# Mutating a minibinder against a Leptospira YdhG-like protein

The target was a YdhG-like domain-containing protein from Leptospira.

Target sequence: MKNFESFFTKLKEDEKEIVSILREFVIETVPNVTEKISYNVPYYFLNSRICFIWPSSFPHGPKLGVEFGFCQGHLLSDPRQILRAGERKIVRSISYHSKNEIDLRTLRNFLLEAVILDDQIKPAFKRKR

Starting binder: MKLSEDEIDDIVDEYFDEVDERYENSPAQQAKFKLLMEAVLEFEANDIDEEELLKRMEKIVNQ

A model of the two together, with the target as the first chain:
Amino acid sequence: MKNFESFFTKLKEDEKEIVSILREFVIETVPNVTEKISYNVPYYFLNSRICFIWPSSFPHGPKLGVEFGFCQGHLLSDPRQILRAGERKIVRSISYHSKNEIDLRTLRNFLLEAVILDDQIKPAFKRKR
Amino acid sequence: MKLSEDEIDDIVDEYFDEVDERYENSPAQQAKFKLLMEAVLEFEANDIDEEELLKRMEKIVNQ
């Protein structure tokens, strides 16, 4: 059975603090969120997938650090172009290489907007995996 | 004939498995994984239906 505790034990030491800060932030900001491990990393759900945390040490992760992604990130207001798309159409993300890079005030604004947008979604069935 | 939710879920997982097997930790694997994931996200948000989802996944794997 995959859970957050199992995921956490597999992190590199330098990733643990960043992941802990981001996870606590999500759960405190969105207290009714559902946490589920998908593709070996934590995803956060309300009506649909909201956001995820993807360490570089896991498959398909960033080259360095820990990525915090917004699943429908293309819908977020980002006039300062803080979020990175790369070659992606809908996902947007920020990668952190140390705890000191984490601007929780800015991240909170994005997360709260993502929650508001999700409230308007009528989801299809949710995959079991 | 219409597929059940479980059948759709299994087929989606098979596309992810095919990318892992066919492209073996290459840059193509990374690119195709991200495209498959975005199609799933659109489907789950009800922006595309199951027919469009599966059509896109088949195209992604074979391009």
């Amino acid at each position: 059975m995959k859970n957050f505790e199992s995921f956490f034990t597999k992190l590199k030491e330098d990733e643990k603090e960043i992941v802990s800060i981001l996870r606590e932030f999500v759960i405190e900001t969105v207290p009714n969120v559902t946490e589920k491990i998908s593709y070996n990393v934590p995803y956060y759900f309300l009506n649909s997938r909201i956001c995820f945390i993807w360490p570089s040490s896991f498959p398909h992760g960033p080259k360095l650090g820990v990525e915090f992604g917004f699943c429908q990130g293309h819908l977020l207001s980002d006039p300062r172009q803080i979020l990175r798309a790369g070659e992606r159409k809908i996902v947007r993300s920020i990668s952190y290489h140390s705890k000191n890079e984490i601007d929780l005030r800015t991240l909170r604004n994005f997360l709260l907007e993502a929650v508001i947008l999700d409230d308007q979604i009528k989801p299809a069935f949710k995959r079991k995996r | 004939m219409k597929l059940s939710e479980d059948e759709i879920d299994d087929i989606v997982d098979e596309y992810f498995d095919e990318v892992d097997e066919r492209y073996e930790n290459s840059p193509a694997q990374q690119a195709k994984f991200k495209l498959l994931m975005e199609a799933v996200l659109e489907f789950e948000a009800n922006d595309i239906d199951e027919e469009e989802l599966l059509k896109r996944m088949e195209k992604i794997v074979n391009q």

All structures and binding outcomes below were computed, and none was measured.

## E5A, D9E, D13Y and Q29R

Binder Glu5 and Gln29 rested against target Phe125 and His60, respectively. Binder Asp9 and Asp13 formed salt bridges with target Arg127, and Asp13 also with Arg129. The variant's predicted affinity was much lower than the starting design's.

The binder shifted: its Glu9 paired with target Lys36 and Arg49, its Tyr13 met target Tyr39, and its Ala5 and Arg29 had no lasting partners. The new contacts apparently did not repay the losses.

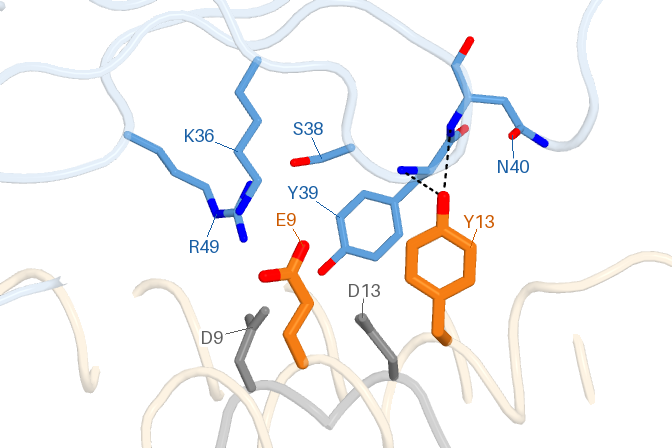
D9E and D13Y near target Lys36, Tyr39 and Arg49 in the new pose, with old side chains gray, new ones orange and target residues blue. Here and below, any dashes link polar atoms that lie close in one sampled model; the text follows the consensus of the predictions, so the two can differ.

## D6Q, Q30T and E42L

Binder Asp6 paired with target Lys128, binder Gln30 hydrogen-bonded to target His60, and binder Glu42 grazed target Ile90. Together, the mutations appeared to disfavor binding strongly in the prediction.

No reliable placement emerged, leaving the cause uncertain.

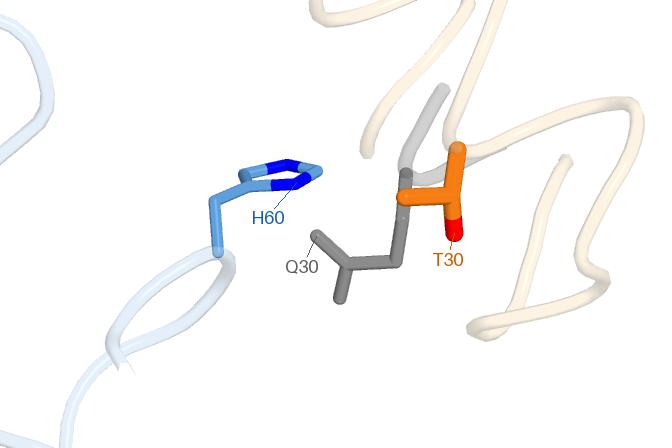
Q30T beside target His60, overlaid on the earlier pose.

## D6M, D9Y and Q30H

These mutations replaced the binder's partners for target Lys128, Arg127 and His60, respectively. The computed outcome was a steep decline in binding.

Binder His30 preserved the His60 hydrogen bond, and binder Tyr9 lay against target Phe125 and hydrogen-bonded to Arg127. Binder Met6 only brushed Lys128. Losing two salt bridges probably outweighed the added packing.

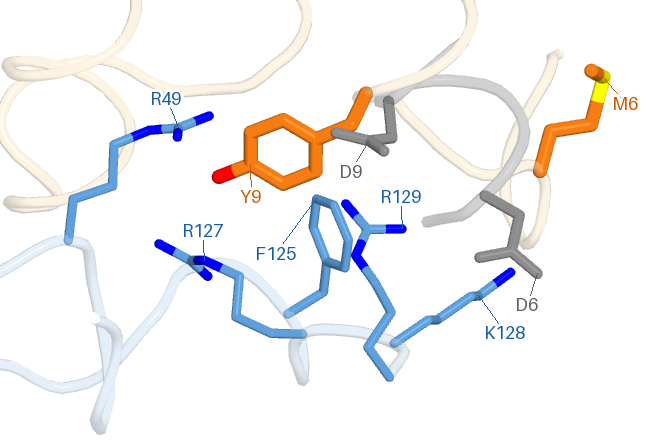
D9Y and D6M near target Phe125, Arg127 and Lys128 in the new pose.

## F16S, F43N and E44Y

Binder Phe16 leaned on target Tyr39, binder Phe43 covered target Ala124 and Phe125, and binder Glu44 paired with target Arg49. This form was predicted to grip the target far less tightly.

Its position was unresolved. Removing two aromatic rings and a salt bridge may have left too little to anchor it.

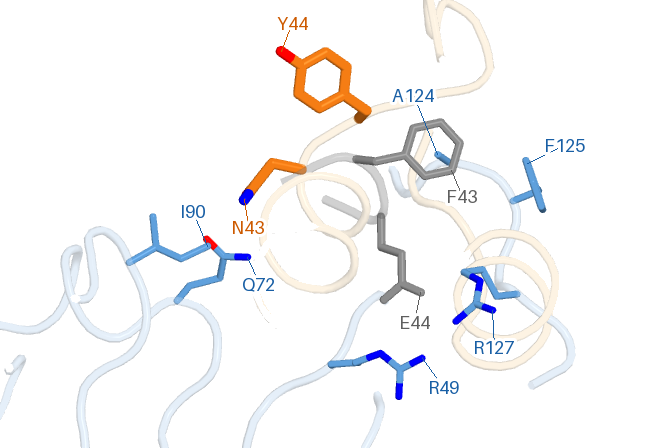
E44Y and F43N near target Arg49, Ala124 and Phe125, overlaid on the earlier pose.

## E5D and D9I

Binder Glu5 touched target Phe125, and binder Asp9 paired with target Arg127. In predicted binding, the starting design held a large advantage over this variant.

Binder Asp5 found no stable partner, while binder Ile9 lay against target Tyr39 and Arg49. The binder shifted and lost hydrogen bonds to target His60 and Lys89. Isoleucine, being uncharged, probably suited this basic surface poorly.

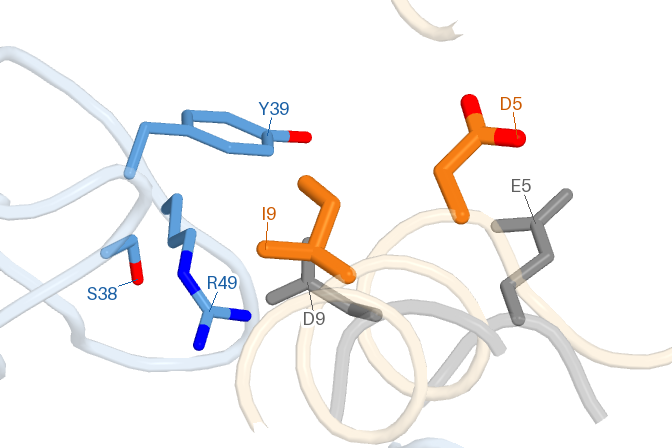
D9I and E5D with target Ser38, Tyr39 and Arg49 in the new pose.

## E42R and A45V

Binder Glu42 skimmed target Ile90, and binder Ala45 sat against target Ile121. The variant was predicted to be a much weaker binder.

No dependable complex was obtained. Added positive charge near a basic target, or crowding by valine, could have contributed.

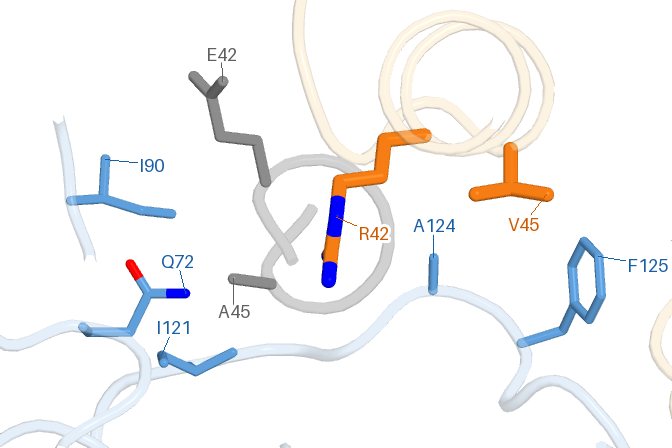
A45V and E42R near target Ile90 and Ile121, overlaid on the earlier pose.

## D9P, D13N and L41V

Binder Asp9 and Asp13 both paired with target Arg127, while binder Leu41 nestled against target Arg49, Cys71 and Ile90. Predicted affinity was far lower for this variant.

The model could not place it reliably. Two acids were gone, proline tends to disrupt helices, and valine has less reach than leucine, so several causes were plausible.

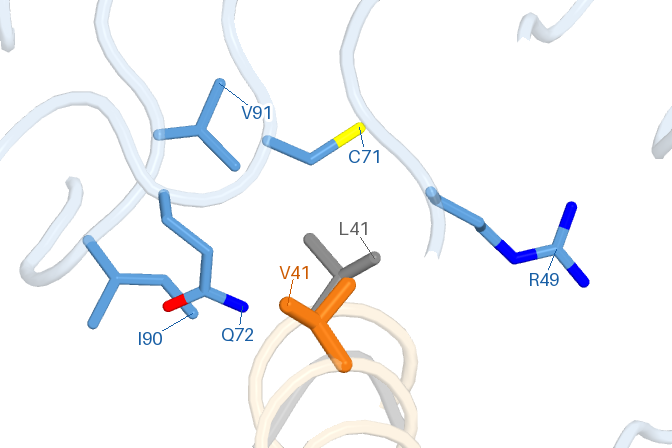
L41V near target Arg49, Cys71 and Ile90, overlaid on the earlier pose.

## E5R, D17Q, K34N and E44D

Binder Glu5 touched target Phe125, and binder Asp17 had no regular partner. Binder Lys34 lay near the like-charged target Arg88, and binder Glu44 paired with target Arg49. Together, the mutations appeared to favor binding in the prediction, and this became the working design.

The binder shifted. Its Asp44 kept the Arg49 salt bridge, hydrogen-bonded to that residue's backbone and touched target Ser48. Its unchanged Asp9 now paired with target Lys36 and Arg49. Binder Arg5 and Asn34 made only glancing contacts, and Gln17 no steady ones. Relieved repulsion and the new pairings may both have helped.

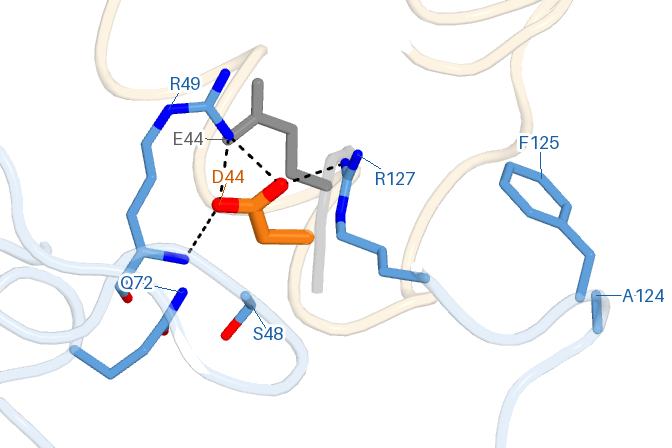
E44D beside target Ser48 and Arg49.

## Q30N, E38M and L41R

Binder Gln30 hydrogen-bonded to target His60. Binder Glu38 lay against target Lys89 and Ile90, and binder Leu41 against target Cys71 and Ile90. The computed result was a sharp decline in binding from the working design.

The binder docked differently, with its Arg41 against His60, Met38 scarcely reaching that residue and Asn30 unpartnered. Arginine was probably ill suited to leucine's largely nonpolar site.

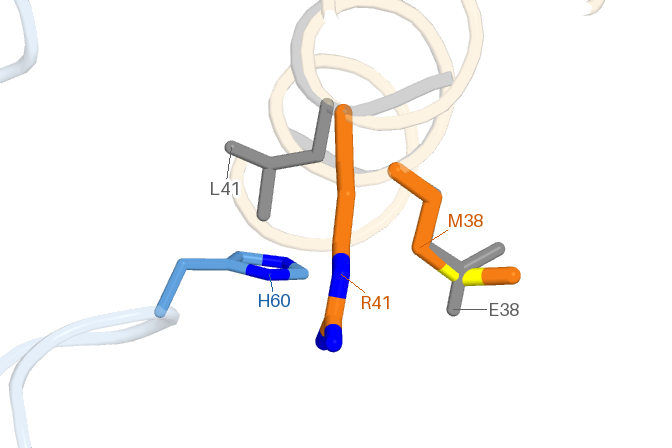
L41R and E38M near target His60 in the new pose.

## D9S, F16Y and D44R

Binder Asp9 and Asp44 both paired with target Arg49, and binder Phe16 touched target Tyr39. This form was expected to hold the target far less tightly than the working design.

No trustworthy pose resulted. Removing both acids and introducing a positive charge probably made Arg49 an unfavorable neighbor.

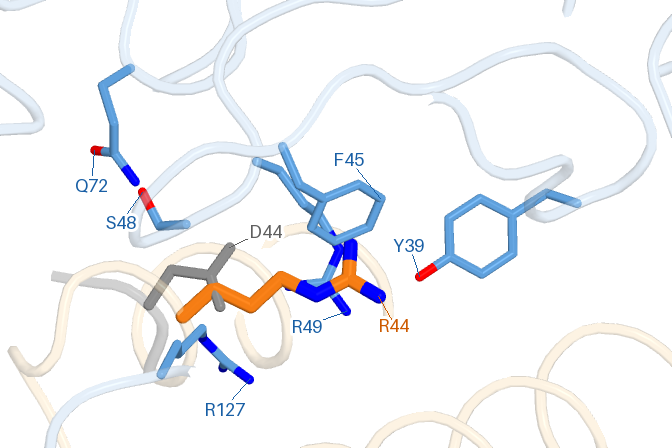
D44R near target Ser48 and Arg49, overlaid on the earlier pose.

## R5E, F16G and E38F

Binder Arg5 grazed target Phe45, binder Phe16 met target Tyr39, and binder Glu38 lay against target Lys89 and Ile90. Predicted binding was roughly tied with the working design, which was retained.

Binder Glu5 engaged target Lys126 through Arg129, forming a salt bridge with the latter. Binder Phe38 kept both neighbors, while binder Gly16 nearly lost Tyr39. Gains and losses may have canceled.

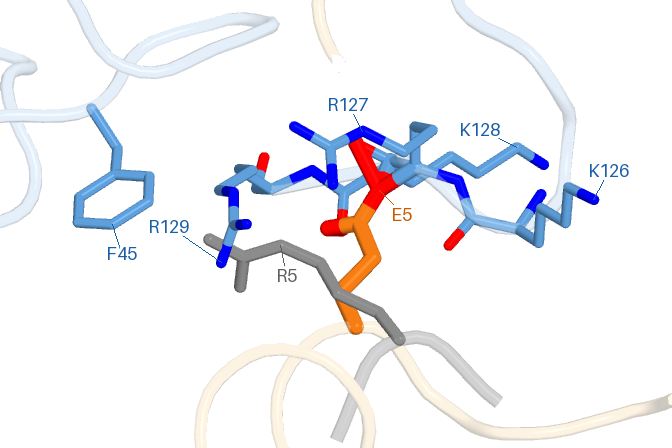
R5E with target Phe45 and Lys126 through Arg129.

## V12S, Q30K and D44E

Binder Val12 rested on target Tyr39, binder Gln30 hydrogen-bonded to target His60, and binder Asp44 engaged target Ser48 and Arg49. The variant was predicted to be a stronger binder and became the working design.

Binder Ser12 hydrogen-bonded to Tyr39, binder Lys30 bonded to the His60 backbone, and binder Glu44 kept aspartate's contacts. Binder Arg5 and Asp9 gained hydrogen bonds to the target's Leu46 backbone and Ser38, respectively. This richer polar network plausibly explained the gain, though no mutation was isolated.

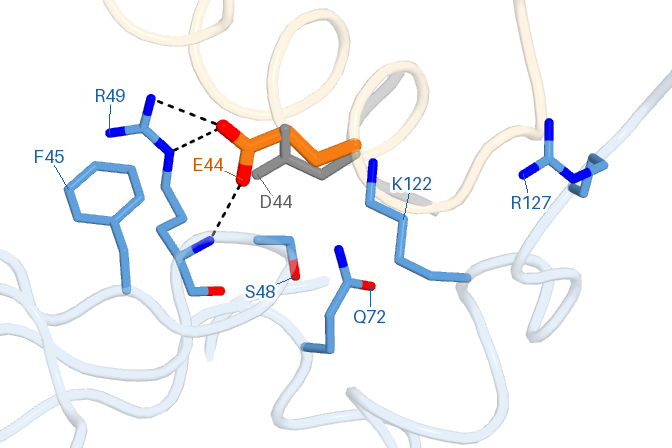
D44E beside target Ser48 and Arg49.

## F33L and E42L

Binder Phe33 lay against target Trp54 and His60, while binder Glu42 only skimmed target Ile90. Predicted affinity was higher, and both mutations entered the working design.

Binder Leu42 packed against Ile90, a natural nonpolar pairing. Binder Leu33 kept only His60, but binder Phe16 now reached both Trp54 and His60, perhaps using the vacated space. E42L had also appeared in a poorly faring design, so its companions evidently mattered.

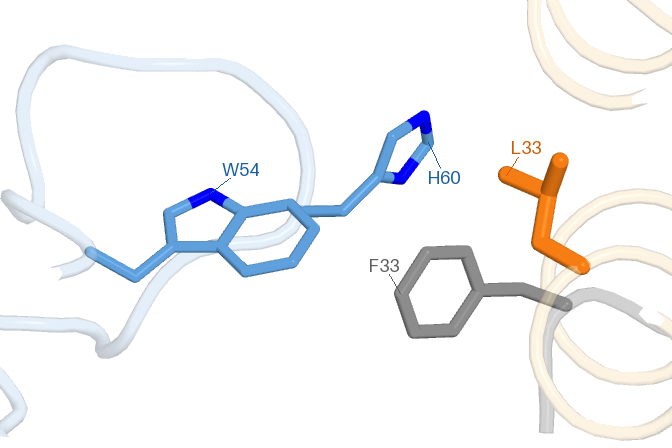
F33L near target Trp54 and His60.

## R5E, D6E, S12V and L53Y

Binder Arg5 contacted target Phe45 and the Leu46 backbone, binder Asp6 paired with target Lys36, and binder Ser12 hydrogen-bonded to target Tyr39. Binder Leu53 had no consistent target contact. In the prediction, the combination strongly disfavored binding relative to the working design.

Its placement was uncertain. Glu5 and Val12 had both been tolerated in earlier binders, but here they may have dismantled an established hydrogen-bond network.

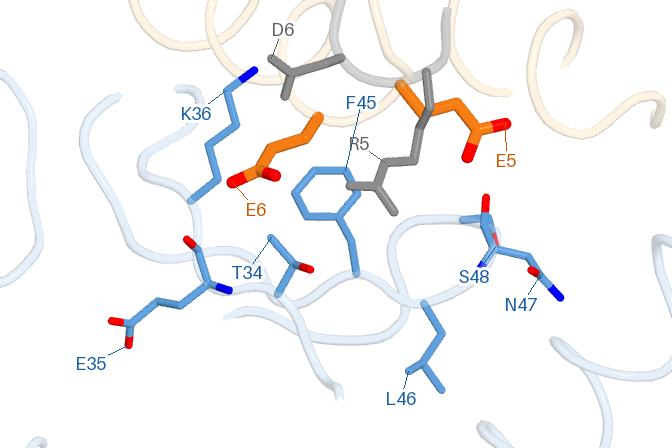
R5E and D6E near target Lys36, Phe45 and Leu46, overlaid on the earlier pose.

## S12G and L42F

Binder Ser12 hydrogen-bonded to target Tyr39, and binder Leu42 rested on target Ile90. The predicted outcome was a large decline in binding from the working design.

No reliable arrangement was found. Glycine lacks the hydroxyl and can loosen a helix, while phenylalanine may have been too bulky.

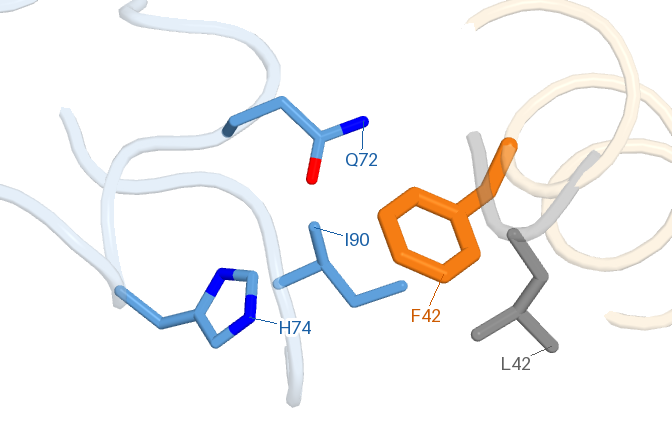
L42F near target Gln72, His74 and Ile90, overlaid on the earlier pose.

## E38Q and L41I

Binder Glu38 hydrogen-bonded to the target's Lys89 backbone, and binder Leu41 fitted against target Arg49, Cys71 and Ile90. This form was predicted to grip far less tightly than the working design.

The binder adopted another orientation, with its Ile41 against target His60 and its Gln38 unengaged. Since phenylalanine had been tolerated at position 38, altered branching at 41 was the likelier cause, although it was not tested alone.

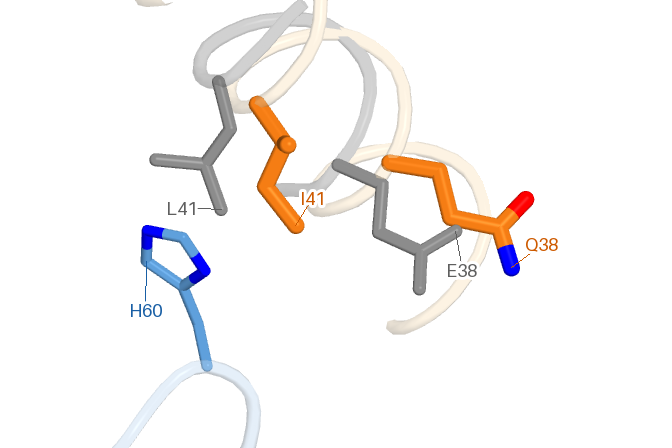
L41I and E38Q with target His60 in the new pose.

## The final design

The best design was the one produced by F33L and E42L. It carried E5R, V12S, D17Q, Q30K, F33L, K34N and E42L, with position 44 back at glutamate. Its interface was confidently modelled, and its predicted binding far exceeded the starting design's.

Final binder: MKLSRDEIDDISDEYFQEVDERYENSPAQKAKLNLLMEAVLLFEANDIDEEELLKRMEKIVNQ

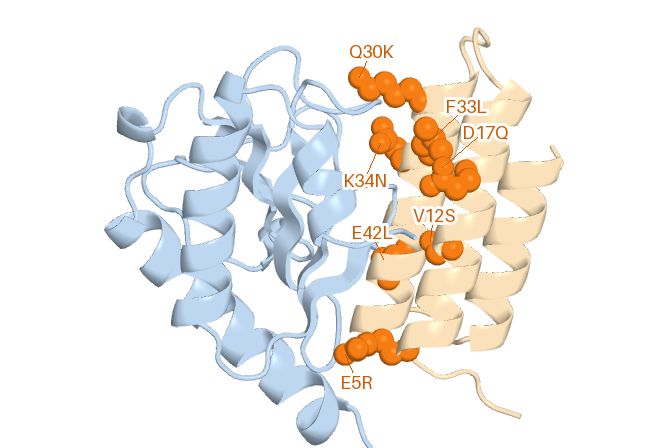
The whole final complex, with the target pale blue, the binder pale orange and side chains that differ from the start as orange spheres.

## What the target wants from a binder

The predictions favored acids facing the target's basic residues: binder Asp6, Asp9 and Asp10 at target Lys36, and binder Asp9 and either acid at position 44 at target Arg49. Binder Arg5 and Ser12 added hydrogen bonds to the target's Leu46 backbone and Tyr39.

They also favored nonpolar packing. Binder Phe16, Leu33 and Met37 together covered target Tyr39, Trp54 and His60, while binder Leu41 and Leu42 met target Ile90, with binder Glu38 bonding to the neighboring Lys89 backbone.

Every design that replaced binder Asp9 or Leu41, or removed the acid at 44, was predicted to bind much more weakly. Mutations always came in groups, so individual blame remained an inference. Still, the predictions argued for preserving those features and avoiding positive charge opposite target Arg49 and Arg88.